A phenylalanine stands out from a helix of the target, a DUF1476 domain-containing protein from Alphaproteobacteria, amid charged residues and near a valine and methionine on another helix. The binder is a nanobody, and both chains are numbered sequentially, without an antibody numbering scheme. All structures and outcomes here are computed predictions, untested by experiment.

Target: MSDIFRQKEAAEEAKAAQDDTRRFRQHVAMMRHFGRMIDEECGRPTTDLAEKLADIAVMHGLKGDVMAQLRPVIDASQVSIAEPRLHELLGQARREAGL

Starting binder: EVQLVESGGGLVQAGDSLRLSCTASGRTLSDYPMAWFRQAPGKEREFVSVILWIVSKTDYADSVRGRFSISADSAKNTVYLQMNSLKPEDTAVYYCAVARRFLGLGDLRESSFDHWGQGTQVTVSS

Here is the predicted structure of the unmutated complex.
């Protein structure tokens, strides 16, 4: 393999790693925003769900159906928000995180 | 390319403390999981501790929890392993490693770490 070809492969690997890190940060931010919005709408301490949902992104990443992944934590928090409203807040949080 | 250099190993007595350092060249460590692993003679390499500084998360193997502490200094691009109350069974070559590709900290395995240091020997005599 030529040195130029190996340098291109290394650059592509570095970019992929940077893209993964950016997406990881965006997912953590999205979860913090979403949890904060729920906390605020329910009159809860503003760091309660914000930190619990952010921890899901930190420990497991966000995969596939995000709402299904978050539901056990949301249900355990006994929040009083209708399902359509939860989806609205998630969409807003996604946009605020740059997704 | 990331290069990792461990230092701080040595010969100590049981009950002593020792602090290991791992310095990376050319990359910010705060964005990637950094871990310590160790390999005792005739044993397989095992996980010791991990840190992801950007989200303030750490974890430890059960065998070292409460005795070892991992920390980082992003300005120096360095990760530390403070080892207290050392025991003869802690004798091993200690390796620093980084995972540049990951989905979440709970999904990390030894194979997730793609860059490794050369190792530093820690020997704990009774």
């Amino acid at each position: 393999m030529s040195d130029i070809f190996r340098q291109k492969e290394a650059a592509e690997e570095a970019k992929a790693a940077q893209d993964d890190t950016r997406r990881f940060r965006q997912h953590v931010a999205m979860m913090r925003h979403f949890g904060r919005m729920i906390d605020e709408e329910c009159g809860r301490p503003t760091t309660d769900l914000a930190e619990k949902l952010a921890d899901i992104a930190v420990m497991h990443g966000l995969k596939g159906d995000v709402m299904a992944q978050l539901r056990p934590v949301i249900d355990a928090s006994q929040v009083s928000i209708a399902e359509p409203r939860l989806h609205e807040l998630l969409g807003q949080a996604r946009r605020e995180a740059g997704l | 390319e990331v290069q990792l250099v461990e230092s701080g190993g040595g010969l100590v007595q049981a009950g002593d403390s020792l602090r290991l350092s791992c310095t990376a060249s050319g990359r910010t460590l705060s964005d990637y999981p950094m871990a310590w692993f160790r390999q005792a003679p005739g044993k397989e390499r095992e996980f010791v501790s991990v840190i992801l500084w950007i989200v303030s998360k750490t974890d430890y193997a059960d065998s070292v929890r409460g005795r070892f502490s991992i920390s980082a200094d992003s300005a120096k691009n360095t990760v530390y392993l403070q080892m207290n109350s050392l025991k003869p069974e802690d004798t091993a070559v200690y390796y620093c490693a980084v995972a540049r590709r990951f989905l979440g900290l709970g999904d990390l395995r030894e194979s997730s770490f793609d860059h490794w240091g050369q190792g530093t020997q820690v020997t704990v005599s009774s």

Each trial edits the binder and is compared with the best design so far.

Problem 1. Does predicted binding survive L52V+L105F intact?

Solution. No, it weakens. L52 in CDR2 rests against target F24, while L105 in CDR3 lies against target V58 and M59 and hydrogen-bonds to their backbone. The variant has no reliable pose. Valine may be too short, or phenylalanine too bulky.

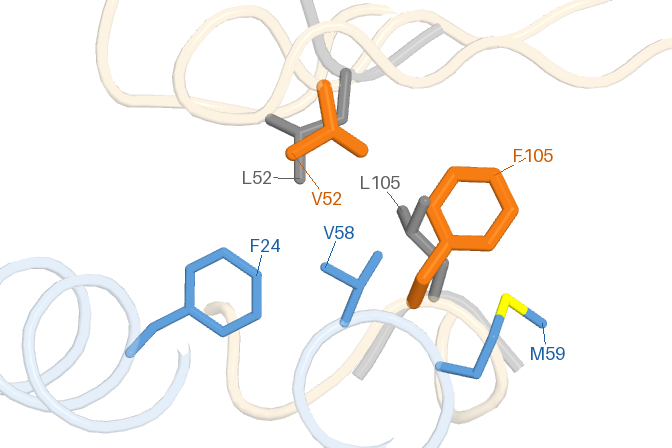
L52V+L105F near target F24, V58 and M59, with old side chains gray, new ones orange and target residues blue. These views use one predicted model apiece and draw its polar contacts as dashes; the discussion ignores those that don't recur across predictions.

Problem 2. Is G106L predicted to let the binder engage the target more strongly?

Solution. No, less strongly. G106 in CDR3 makes a backbone hydrogen bond with target M59, and with leucine the binder cannot be placed confidently. The loop may need glycine's small size or flexibility.

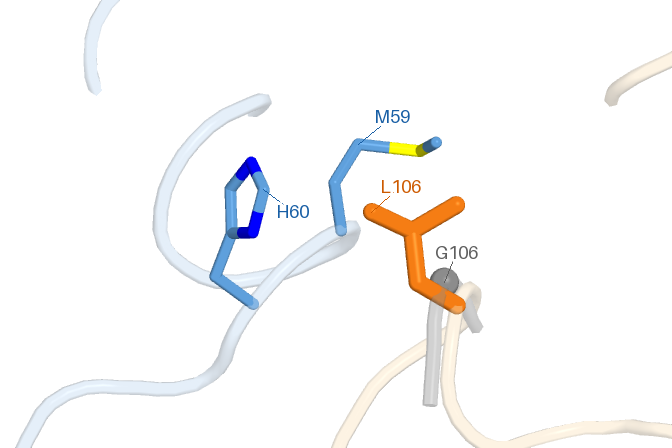
G106L near target M59 and H60.

Problem 3. Statement: Y32F+V55Q+G104R would impair predicted recognition of the target. True?

Solution. True, severely. Y32 in CDR1 grazes target A17, Q18 and T21, V55 in CDR2 meets target V58, and G104 in CDR3 skims target V58 through G61. No dependable pose remains. Polar side chains may suit the greasy V58 patch poorly, but no edit is isolated.

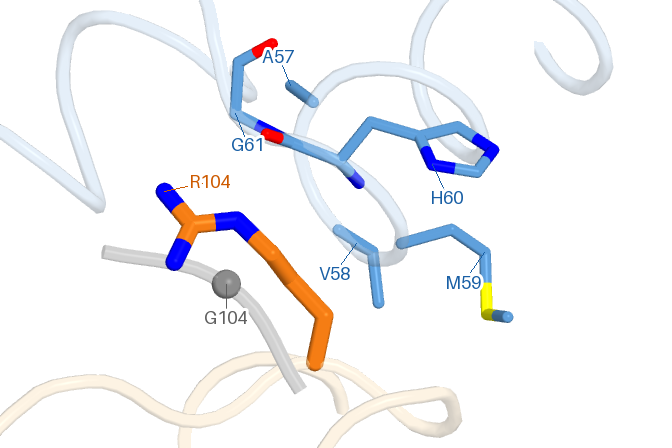
G104R near target A57 through G61.

Problem 4. Any predicted binding benefit from I54L+D107N?

Solution. None; the pair is a liability. I54 in CDR2 leans on target R25, and D107 in CDR3 forms a salt bridge with target K63. Asparagine removes that charge, but without a trustworthy pose the cause stays open.

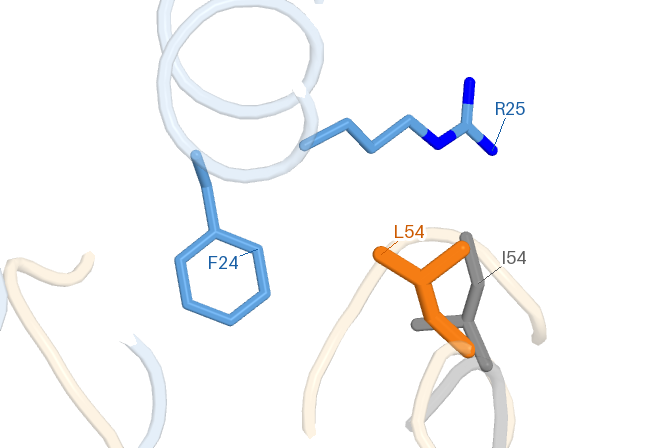
I54L near target F24 and R25.

Problem 5. Does L52S+L105T+G106F push predicted affinity up or down?

Solution. Far down, with no convincing pose. Serine and threonine offer less nonpolar surface than the leucines touching target F24, V58 and M59, while phenylalanine replaces the glycine bonded to M59. Any of these could contribute.

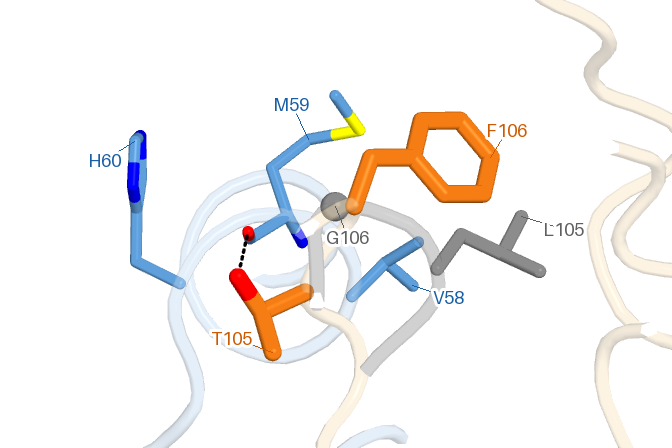
L105T+G106F near target V58, M59 and H60.

Problem 6. Does modelled binding survive D31E+W53R intact?

Solution. Yes, and it improves, making this the best design so far. In CDR1, the longer E31 keeps the salt bridge to target R25 but gives up contact with target T21. Position 53 in CDR2 has no steady target contact before or after. Binder V55 newly reaches target F24, which may help, though neither edit can take the credit alone.

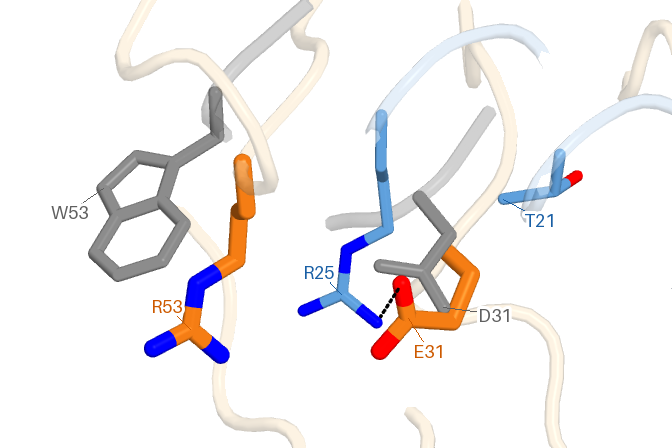
D31E+W53R with target T21 and R25.

Problem 7. Is E31Y+Y32T+I54Q expected to let the binder engage the target more strongly?

Solution. No, far less strongly, and the pose becomes uncertain. Tyrosine cannot replace E31's salt bridge to target R25. Threonine may fall short of target A17, which Y32 touches, and glutamine is a polar substitute for I54 against target F24 and R25.

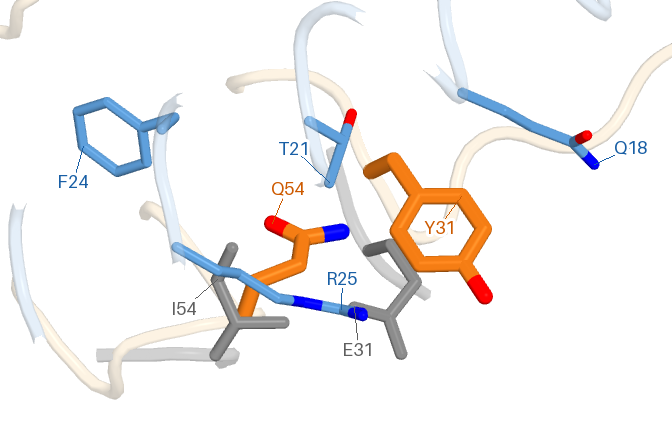
E31Y+I54Q near target Q18, T21, F24 and R25.

Problem 8. Statement: R100F+R101M would impair predicted recognition. True?

Solution. True, greatly, leaving no credible pose. In CDR3, R100 only brushes target E13, A14 and A17, whereas R101 lies along target A16, A17 and D20 and forms a salt bridge with D20. Losing that bridge is a plausible, unproven cause.

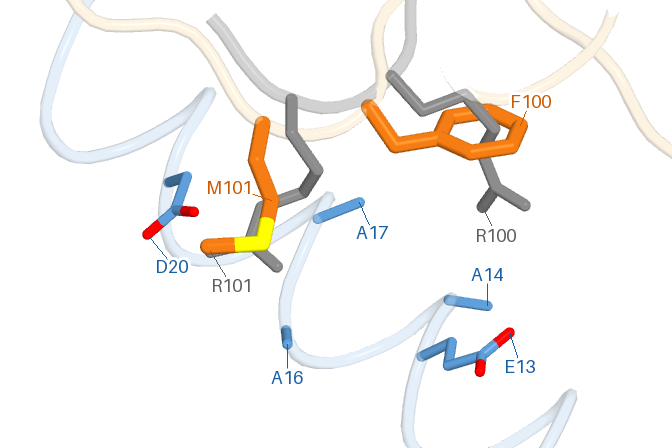
R100F+R101M near target E13, A14, A16, A17 and D20.

Problem 9. Any computed binding benefit from L105I?

Solution. Yes, a predicted benefit, and isoleucine is carried forward. L105 touches target V58 and M59 but at this stage hydrogen-bonds only to V58. I105 rests against M59 and bonds to the backbone of both, while binder D107 gains a hydrogen bond to target H60. Isoleucine's branching close to the backbone may steady the loop.

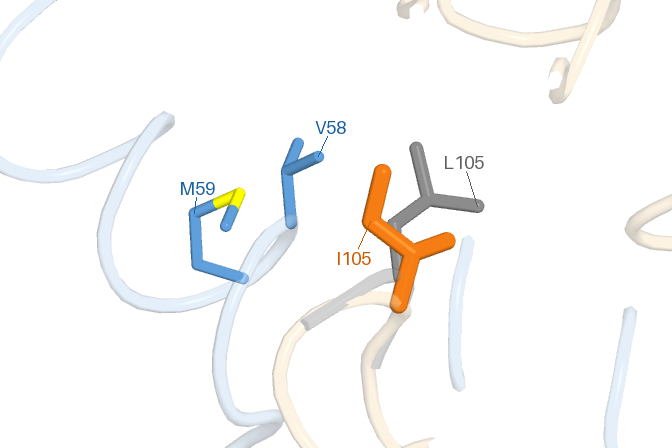
L105I beside target V58 and M59.

Problem 10. Does Y32L+L52Y+R100V move expected affinity up or down?

Solution. Sharply down, with no reliable placement. The edits alter Y32's contact with target A17, L52's with target F24, and R100's glancing approach to target E13 and A17. Tyrosine may crowd F24, though the edits cannot be separated.

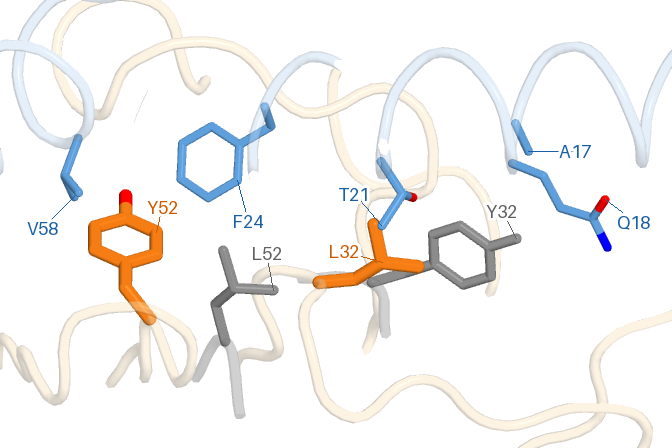
Y32L+L52Y near target A17, Q18, T21, F24 and V58.

Problem 11. Does predicted binding survive E31D+L103G+I105M intact?

Solution. No, it weakens. D31 keeps the bridge to target R25 and regains target T21. M105 retains the backbone bonds and touches both target V58 and M59. In CDR3, G103 trades leucine's contact with target K63 for a backbone bond to target G61. Binder I54 loses R25 and binder D107 loses target H60, which may outweigh the gains.

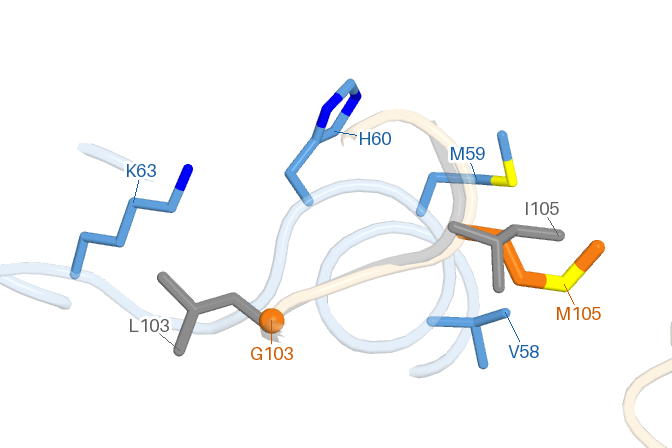
L103G+I105M near target V58, M59, H60 and K63.

Problem 12. Is I105F+G106R+D107G predicted to let the binder engage the target more strongly?

Solution. No, much less strongly, and no firm pose emerges. I105 and G106 supply backbone bonds to target V58 and M59, and D107 reaches target H60 and K63. Changing them together may reshape the loop.

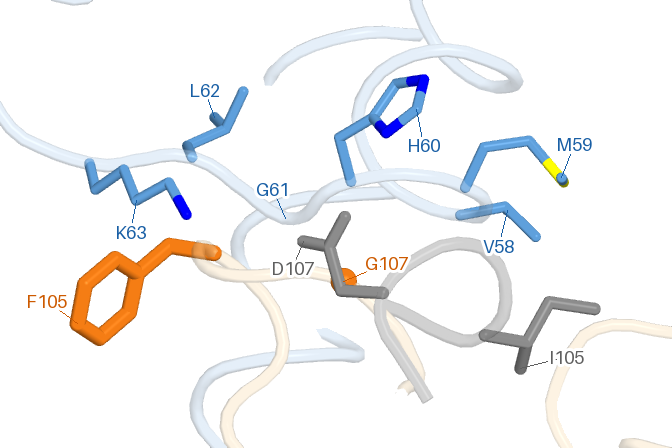
I105F+D107G, laid onto the earlier design's pose, near target V58 through K63.

Problem 13. Statement: I54L+G104W would impair modelled recognition. True?

Solution. True, badly. I54 sits against target F24 and R25, while G104 just skirts target A57 through G61. Tryptophan adds considerable bulk that this loop may struggle to seat, but no dependable pose shows what happens.

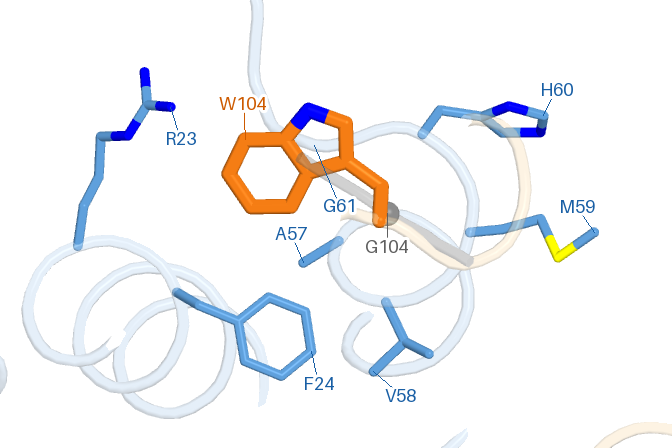
G104W near target R23, F24 and A57 through G61.

Problem 14. Any predicted binding benefit from E31D+L103G+I105L?

Solution. None; it is a liability. L105 keeps the backbone bonds to target V58 and M59, but D31 loses the bridge to target R25, G103 gives up target K63 for faint contacts, and binder D107 loses target H60. Trial 11 shares E31D+L103G, which casts suspicion on that pair, although both trials also remove I105.

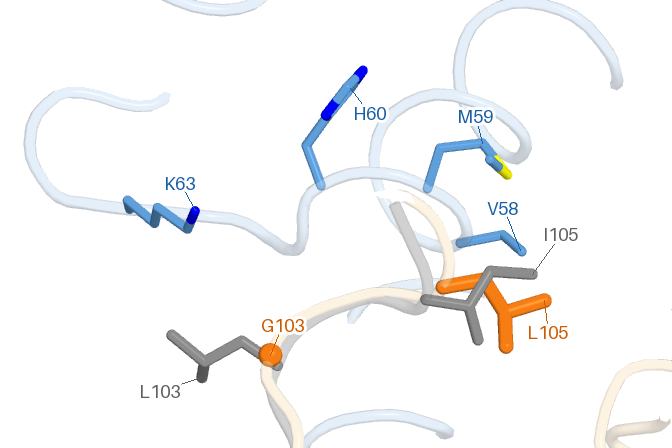
L103G+I105L near target V58, M59, H60 and K63.

Problem 15. Does G106L, on the present background, push predicted affinity up or down?

Solution. Far down. Glycine's backbone bond to target M59 again gives way to an unresolved pose. With trial 2, this suggests that the position has little tolerance for bulk.

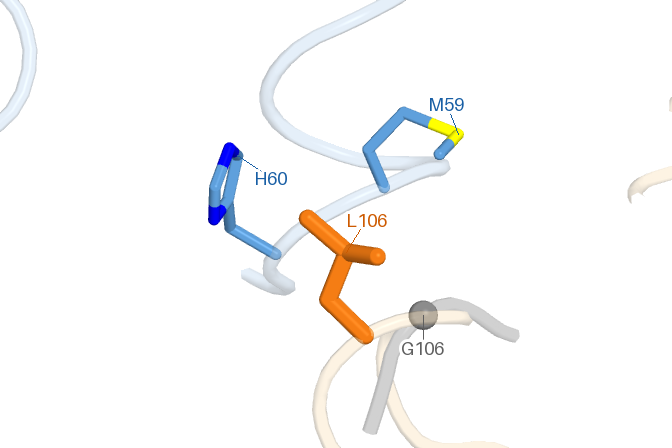
G106L near target M59 and H60.

Problem 16. Does computed binding survive I54L+G104W+D107S intact?

Solution. Yes, and it improves, so all three edits are kept. L54 preserves the contacts with target F24 and R25. Where glycine hardly touched, W104 spreads across target F24, M59, H60, G61 and K63. S107 surrenders the links to H60 and K63.

Binder V55 gains a backbone hydrogen bond to target R32, and binder K57 gains a salt bridge to target E51, although it also nears the like-charged R32. Binder Y32 leaves target A17, and V55 leaves target V58. Only D107S separates this variant from trial 13, so serine makes the difference here, perhaps by freeing the loop to seat the tryptophan.

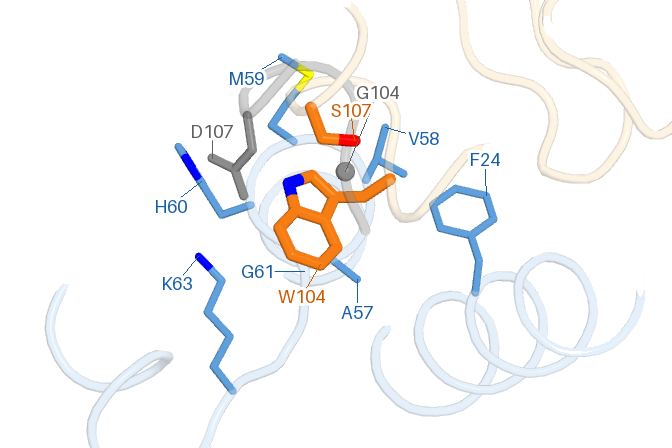
G104W+D107S near target F24, A57 through G61, and K63.

Problem 17. Is R100L expected to let the binder engage the target more strongly?

Solution. No, about as strongly, and the edit is not kept. Arginine and leucine both merely graze target A17, so the charge seems to matter little here.

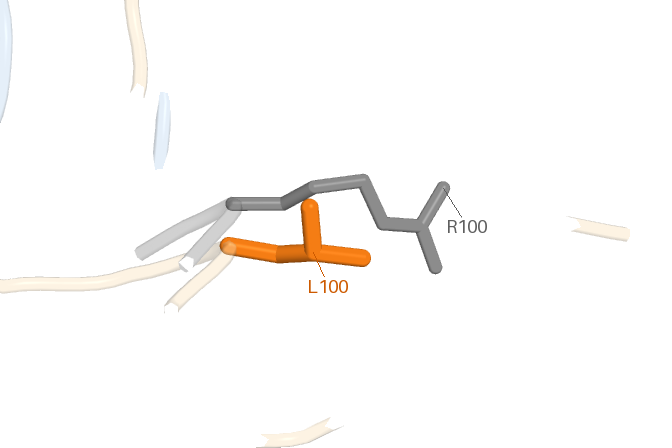
R100L, with no target residue close enough to be drawn.

The best design overall comes from trial 16 and carries D31E+W53R+I54L+G104W+L105I+D107S. It is predicted to bind far better than the start, with moderate confidence in its interface.

Final binder: EVQLVESGGGLVQAGDSLRLSCTASGRTLSEYPMAWFRQAPGKEREFVSVILRLVSKTDYADSVRGRFSISADSAKNTVYLQMNSLKPEDTAVYYCAVARRFLWIGSLRESSFDHWGQGTQVTVSS

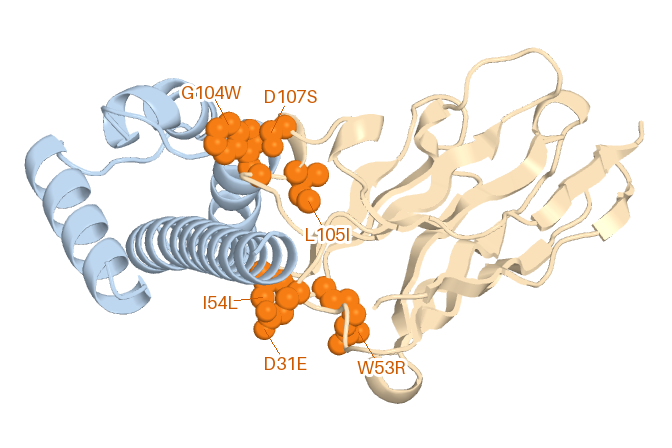
The final complex, with the target pale blue, the binder pale orange and side chains that differ from the start as orange spheres.

The predictions favor a nonpolar cluster around target F24, built from binder L52, L54, V55, F102 and W104. Beside target V58 and M59, they favor isoleucine at binder position 105, with backbone hydrogen bonding, and glycine at 106. Tryptophan at 104 is favored together with serine at 107, but fares badly with aspartate there. Around this core, positive side chains meet the target's acids: binder R101 pairs with target D20, and binder K57 with target E51 and D55. Binder position 100 accepts either arginine or leucine.

The clearest thing to avoid is bulk at binder position 106. Replacing binder L52 or R101, shrinking L103 to glycine, and putting polar residues at 54, 55 or 105 also look unfavorable, though those edits appear only in combinations.